Shaping a nanobody against the stress protein CsbD

The target is the general stress protein CsbD from Chitinophaga: MNIRGYQWSVLKKLLKQRFSELSDEDLVFERGKERELYSRLERKTGKSQEDVARIIKGMQQAYLQQSTLL

The starting binder is a nanobody of 122 residues: QVQLVESGGGLVQAGGSLRLSCAASGRTSSIFTMAWFRRAPGKEREFVAAIRLGDGRTYYTDSVKGRFTISRDHAKNTVSLQMNSLRPEDTAVYYCAAIGYDPRTELLAISWGQGTRVTVSA

Co-folded model of the target and the binder:
Amino acid sequence: MNIRGYQWSVLKKLLKQRFSELSDEDLVFERGKERELYSRLERKTGKSQEDVARIIKGMQQAYLQQSTLL
Amino acid sequence: QVQLVESGGGLVQAGGSLRLSCAASGRTSSIFTMAWFRRAPGKEREFVAAIRLGDGRTYYTDSVKGRFTISRDHAKNTVSLQMNSLRPEDTAVYYCAAIGYDPRTELLAISWGQGTRVTVSA
């Protein structure tokens, strides 16, 4: 997953809205450590890592699509 | 759901200035970008300016560069459009738009305000 820092600042807000149990500490994202993020989110939300990745990818795709309106 | 309320429109002479405001409420955490569009009589709605909320990057259509400034107020979910050096061709209904994510459909969604009329007399 290739997410730029400014995208992540917005996507974190979407994730906290979707999963109220998540904190900013849970949503620390570092390039190369995606597995650690997915594992942490799986533990906190109860969703599989595959589902977590799919949800995040969908949010990112919507974010990227907005650029076609500008 | 995001609700948008525009204000600040009116009648002004060419060369004058107006400041439009847009207040967002509701599910504002899902908003990616706040934007202004306009519709002149007999024309289609066109993009004017946008501000990306993640990093504050701004975008403008060519005809307004150097004259219009979009900004946001961090303390409120408010975006403003400062319009300087106004011309008769800027006459239009100006619409605030919020571009964001709808978790129910998992798709991009756009919310629109009702619009505020700006008339620039020669």

The site is mostly helical and joins two stretches of the target, one including Y6, V10, L14 and Q17, the other running from M59 to the loop residue L70. The nanobody meets it with all three binding loops, CDR1, CDR2 and CDR3, and a little framework. Residues are numbered sequentially along each chain, not by an antibody scheme.

Every structure and every shift in binding described here comes from calculation, not experiment. Each candidate makes one replacement in the parent sequence, meaning the best design so far.

1. L53E puts a glutamate in CDR2, where the leucine has no consistent contact with the target. Predicted binding is much stronger, and this becomes the parent sequence. E53 lies against target V10, forms a salt bridge with K13 and makes a backbone hydrogen bond with Y63. Binder R52 also shifts from target Y6 to Y63, and binder A50 meets target L70. Trading an idle hydrophobic group for a charge near a lysine plausibly helps seat the loop.

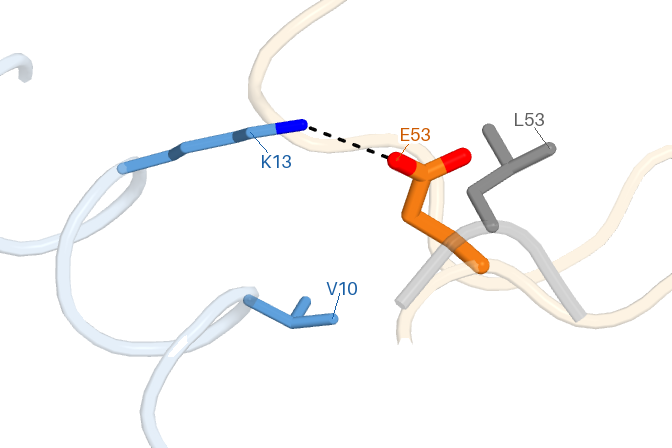
L53E beside target V10 and K13, with the old side chain gray, the new one orange and target residues blue. The close-ups each come from a single predicted structure, whose polar contacts are dashed; the text follows the consensus of the predictions, so the two can differ.

2. R52L swaps the CDR2 arginine resting on target Y63 for leucine. The calculation disfavors it. L52 only grazes target Y63, Q66 and L70, and binder F32 loses target L14. The shorter, branched side chain probably cannot match arginine's reach along the tyrosine ring.

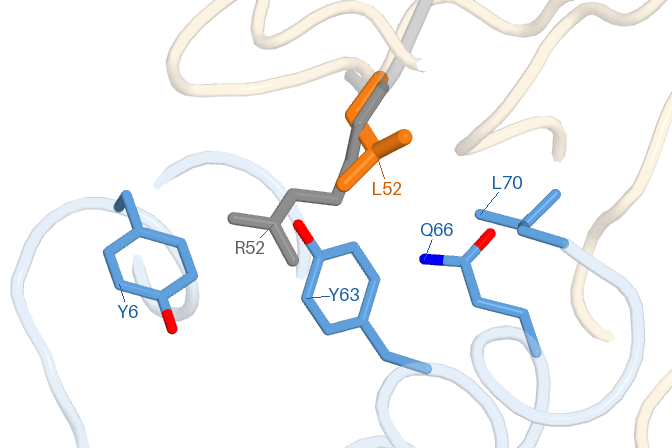
R52L with target Y6, Y63, Q66 and L70.

3. F32S places serine in CDR1, where the phenylalanine sits among target V10, L14, A62, Y63 and Q66. Predicted affinity decreases sharply. No reliable bound structure emerges, but the ring likely serves as a hydrophobic anchor across both stretches of the site, a space that a small polar group cannot fill.

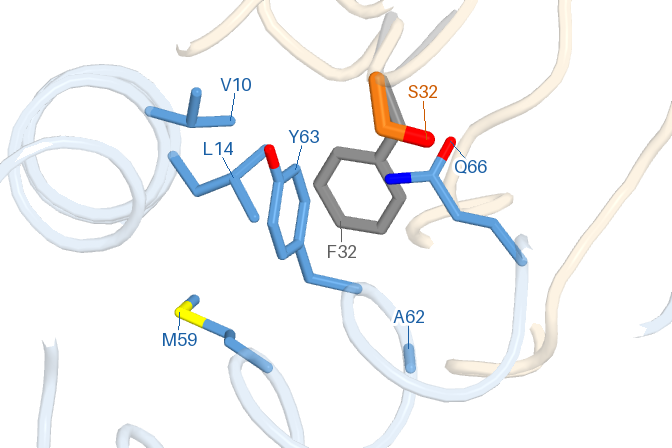
F32S laid onto the parent's pose, with target V10, L14, M59, A62, Y63 and Q66.

4. Y101I exchanges the CDR3 tyrosine touching target L14, M59 and A62 for isoleucine. Predicted binding is about the same, and the parent sequence keeps tyrosine. I101 holds M59 and A62 but not L14, while binder S29 gains a hydrogen bond to target Q17 and binder E106 a salt bridge to target R18. These gains may offset the loss.

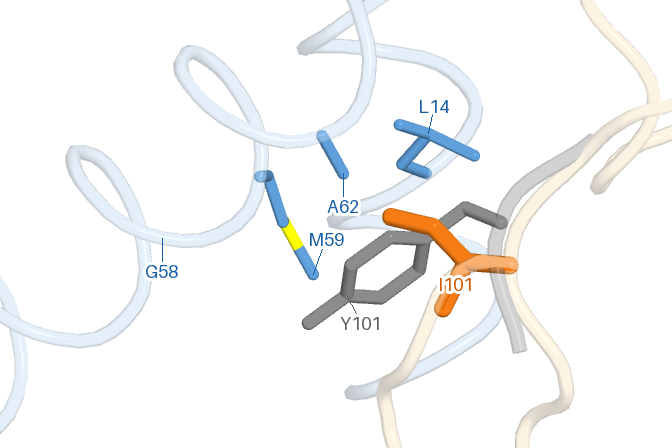
Y101I with target L14, G58, M59 and A62.

5. S30N changes a CDR1 serine that brushes target L14 and Q17 to asparagine. The calculation has no real preference, so serine stays. N30 settles against L14, but a polar amide beside a leucine presumably adds little.

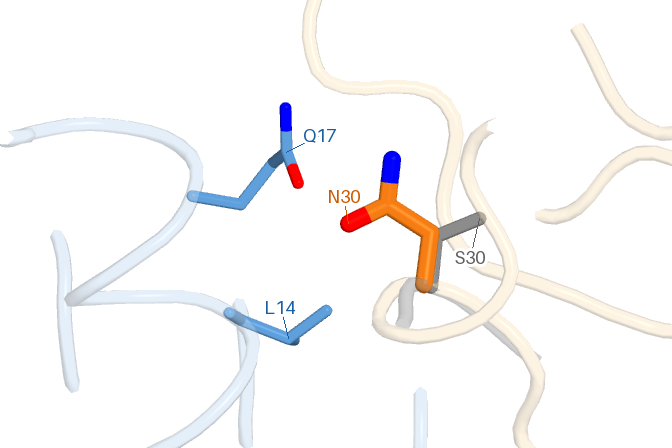
S30N next to target L14 and Q17.

6. T33G introduces glycine at a CDR1 threonine that hydrogen-bonds to target Q66 and touches L70. This candidate is predicted to bind more tightly and becomes the parent sequence. Binder G33 and F32 now both make backbone hydrogen bonds with Q66, F32 reaches target L11, and binder F37 meets L70. Some packing against target Q65, Q66 and L69 is lost. Removing the side chain seems to let the backbone approach Q66 and the neighboring ring sit deeper.

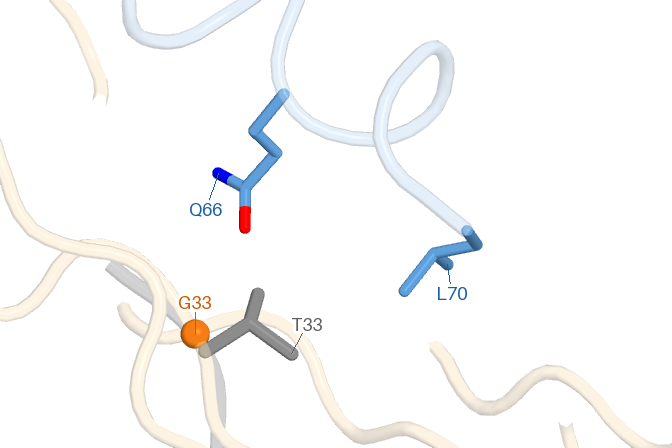
T33G with target Q66 and L70.

7. D55R reverses the charge of a CDR2 aspartate lying against target Y6. Predicted binding is far weaker. The complex cannot be modelled with confidence, so the cause is uncertain, though arginine's length or charge may unsettle a loop that already carries R52.

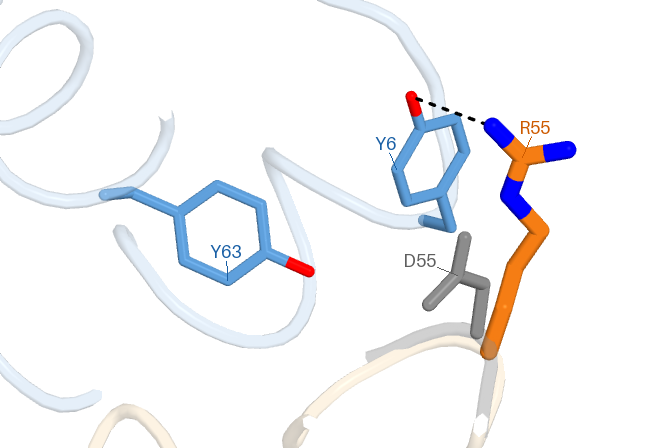
D55R near target Y6 and Y63.

8. R52Y substitutes tyrosine for the arginine, which now contacts target Y63 and Q66. It is strongly disfavored by the calculation, with no dependable placement on the target. A rigid ring may not fit where a flexible chain does.

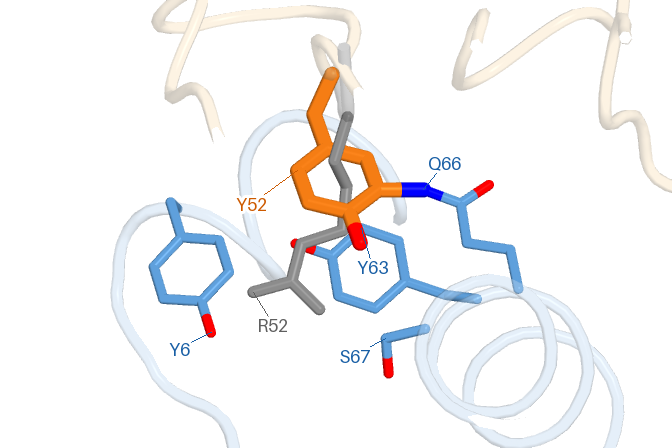
R52Y with target Y6, Y63, Q66 and S67.

9. R52G puts glycine at the same position beside target Y63 and Q66. Predicted affinity decreases greatly, and the binding geometry is left unresolved. Since leucine and tyrosine also lose ground, the position appears to need something arginine supplies, beyond simply avoiding a clash.

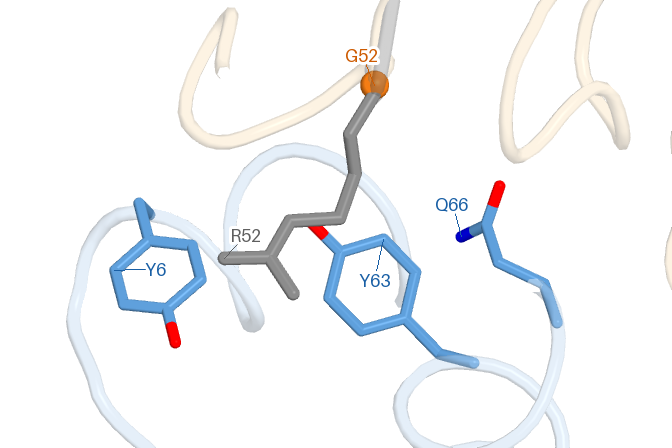
R52G laid onto the parent's pose, with target Y6, Y63 and Q66.

10. R27H replaces a CDR1 arginine in glancing contact with target Q17 by histidine. Predicted affinity is essentially unchanged, and the replacement is not kept. H27 has no persistent target contact, suggesting that this position is peripheral.

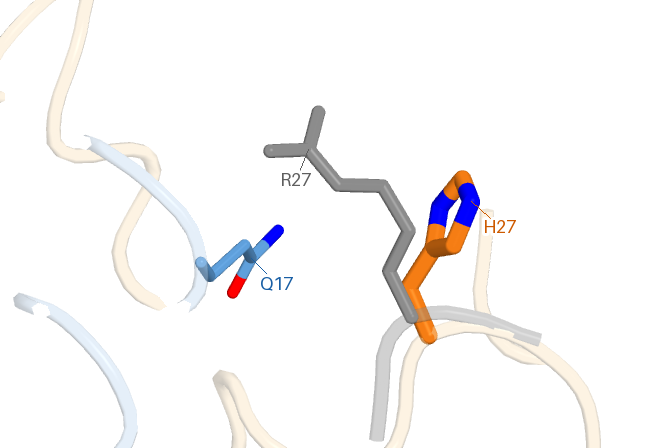
R27H and target Q17.

11. Y101P sets proline in place of the tyrosine covering target L14, M59 and A62. The candidate is predicted to bind much more weakly. No trustworthy complex results. Proline offers less surface and restricts the backbone, and either effect could disturb how CDR3 meets this patch.

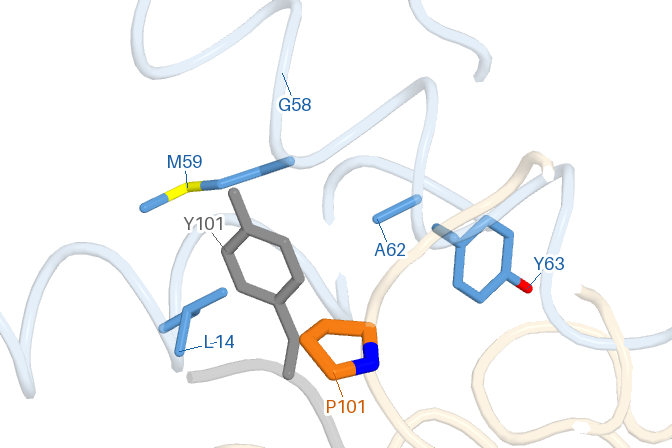
Y101P laid onto the parent's pose, with target L14, G58, M59, A62 and Y63.

12. G33Q puts glutamine where the glycine has a backbone hydrogen bond with target Q66. The calculation disfavors it heavily. Q33 makes its own hydrogen bond to Q66 and touches target L70, and binder E53 regains a salt bridge to target K13 that the parent lacks. However, binder F32 loses target L11 and its backbone bond with Q66. The added bulk probably props CDR1 out of its closer fit.

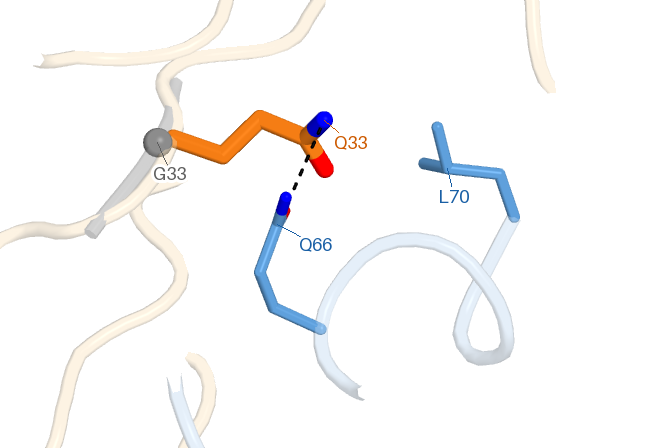
G33Q with target Q66 and L70.

13. Y101V trades the tyrosine on target L14, M59 and A62 for valine. Predicted binding is weaker. V101 retains only L14, and the CDR1 backbone bonds with target Q66 disappear, although salt bridges form to target K13 and R18. Isoleucine, tolerated in an earlier parent, reaches M59 and A62, so valine may simply be too short.

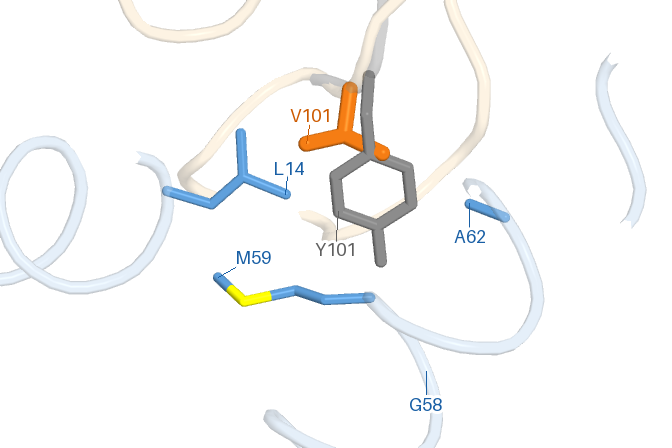
Y101V with target L14, G58, M59 and A62.

14. G54L places leucine at a CDR2 glycine that skims target Y6, S9, V10 and Y63. Predicted affinity decreases steeply, and no convincing bound arrangement is found. There may be too little room for a large side chain, or the loop may need backbone angles that glycine adopts most easily.

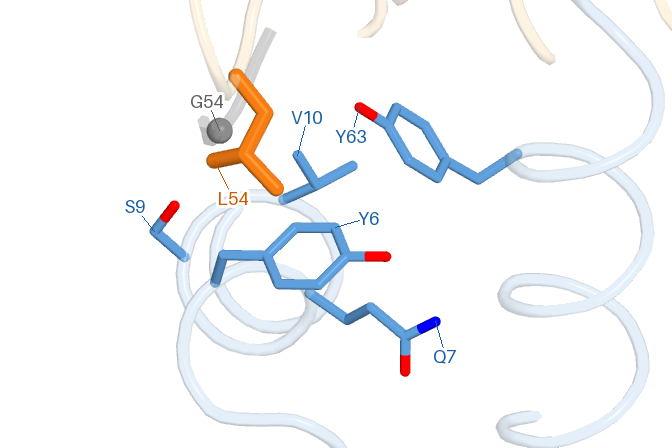
G54L among target Y6, Q7, S9, V10 and Y63.

15. P103L places leucine at a CDR3 proline that skims target R18 and M59. The calculation favors it, making it the new parent sequence. L103 nestles against target L14, Q17 and R18. It likely extends the hydrophobic interface, since even glutamine and arginine have carbon stems that a leucine can cover.

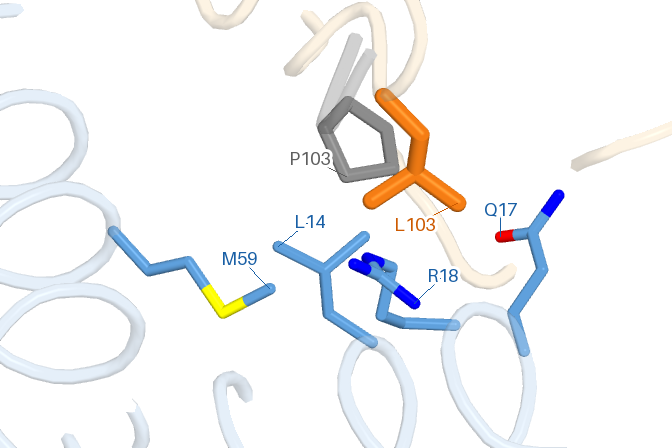
P103L with target L14, Q17, R18 and M59.

16. L103N turns that leucine, in contact with target L14, Q17 and R18, into asparagine. This candidate is predicted to bind far more weakly, and its position on the target is uncertain. The two side chains are similar in size, which points to leucine's nonpolar character as the useful feature.

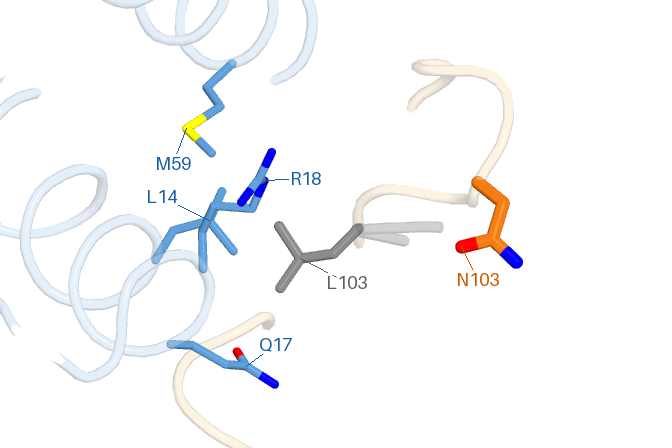
L103N laid onto the parent's pose, with target L14, Q17, R18 and M59.

17. R52Y is tried in the current parent sequence, whose arginine lies along target Y63 and Q66 and also hydrogen-bonds to Y63. Predicted binding is again much weaker. Y52 contacts target Q66 and S67 but leaves Y63, while binder Y59 loses target S67 and L70 and binder F32 loses target L11. The ring apparently gives up arginine's partner and displaces its neighbors too.

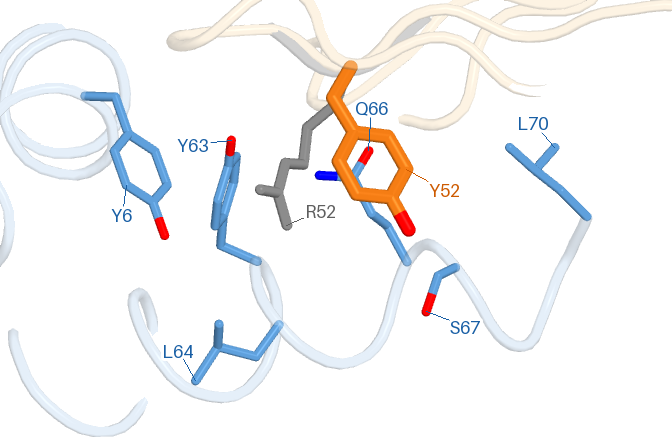
R52Y with target Y6, Y63, L64, Q66, S67 and L70.

18. I99T changes a CDR3 isoleucine lightly touching target Q66, L69 and L70 to threonine. A large decrease in predicted affinity follows, with no well-defined complex. Such faint contacts do not explain the result; perhaps the isoleucine supports the shape of the binder's own loops.

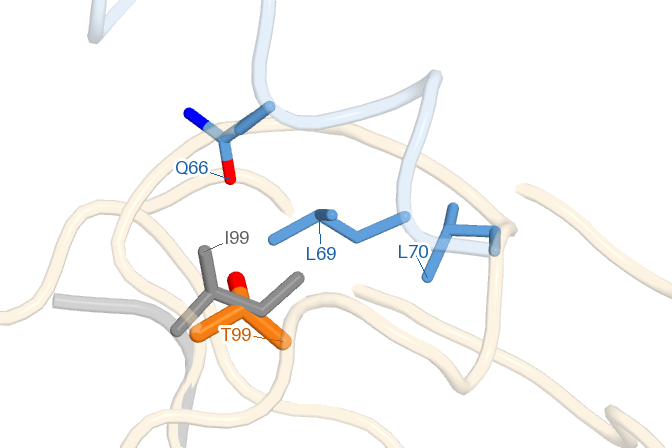
I99T laid onto the parent's pose, with target Q66, L69 and L70.

19. G54F brings phenylalanine to the glycine just within reach of target Y6, S9, V10 and Y63. It is strongly disfavored by the calculation. F54 does lie against Y6 and Y63, and binder E106 gains a salt bridge to target R54, but CDR1 loses target L11 and its backbone bonds with Q66. As may happen with leucine, bulk here seems to shift the binder out of its preferred seat.

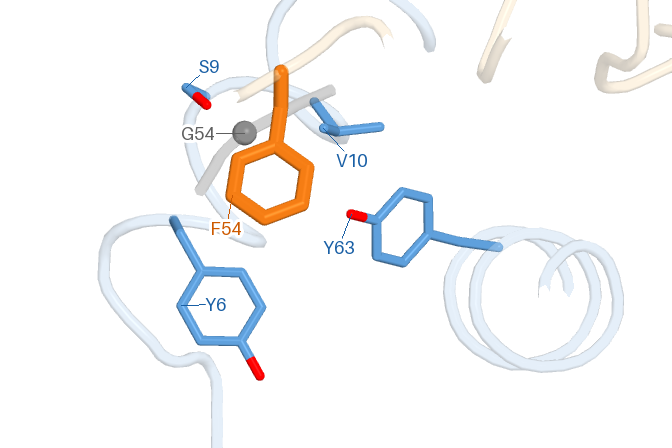
G54F with target Y6, S9, V10 and Y63.

The best design overall is candidate 15, which carries L53E, T33G and P103L and is predicted to bind far more tightly than the start, with a confidently modelled interface: QVQLVESGGGLVQAGGSLRLSCAASGRTSSIFGMAWFRRAPGKEREFVAAIREGDGRTYYTDSVKGRFTISRDHAKNTVSLQMNSLRPEDTAVYYCAAIGYDLRTELLAISWGQGTRVTVSA

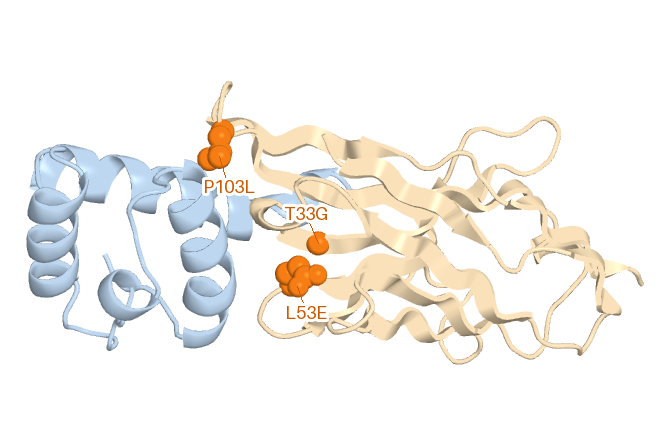
The whole final complex, with the target pale blue, the binder pale orange and the side chains that differ from the start as orange spheres.

Against this target, the predictions favor a binder that covers the nonpolar patch around target L14, M59 and A62. That calls for the aromatic ring of binder F32, a sizeable hydrophobic side chain at 101 (tyrosine, or isoleucine in the one parent where it is tried) and leucine at 103. Binder F47, A50, Y59, L108 and I110 cover the target's end at L69 and L70, and binder I99 is worth keeping despite its light contact.

On the polar side, the predictions favor arginine at binder position 52 to engage target Y63, glutamate over leucine at 53, and aspartate over arginine at 55. E53 keeps its backbone bond with Y63 in the final model, though not its salt bridge. Glycine is preferred at binder 33, where the backbone bonds with target Q66, and at 54.

The things to avoid are bulk at those glycines, small or polar substitutes at the hydrophobic positions, and proline or valine at 101. New contacts alone are a poor guide: every candidate that gains some while losing CDR1's backbone bonds with target Q66 is predicted to bind more weakly.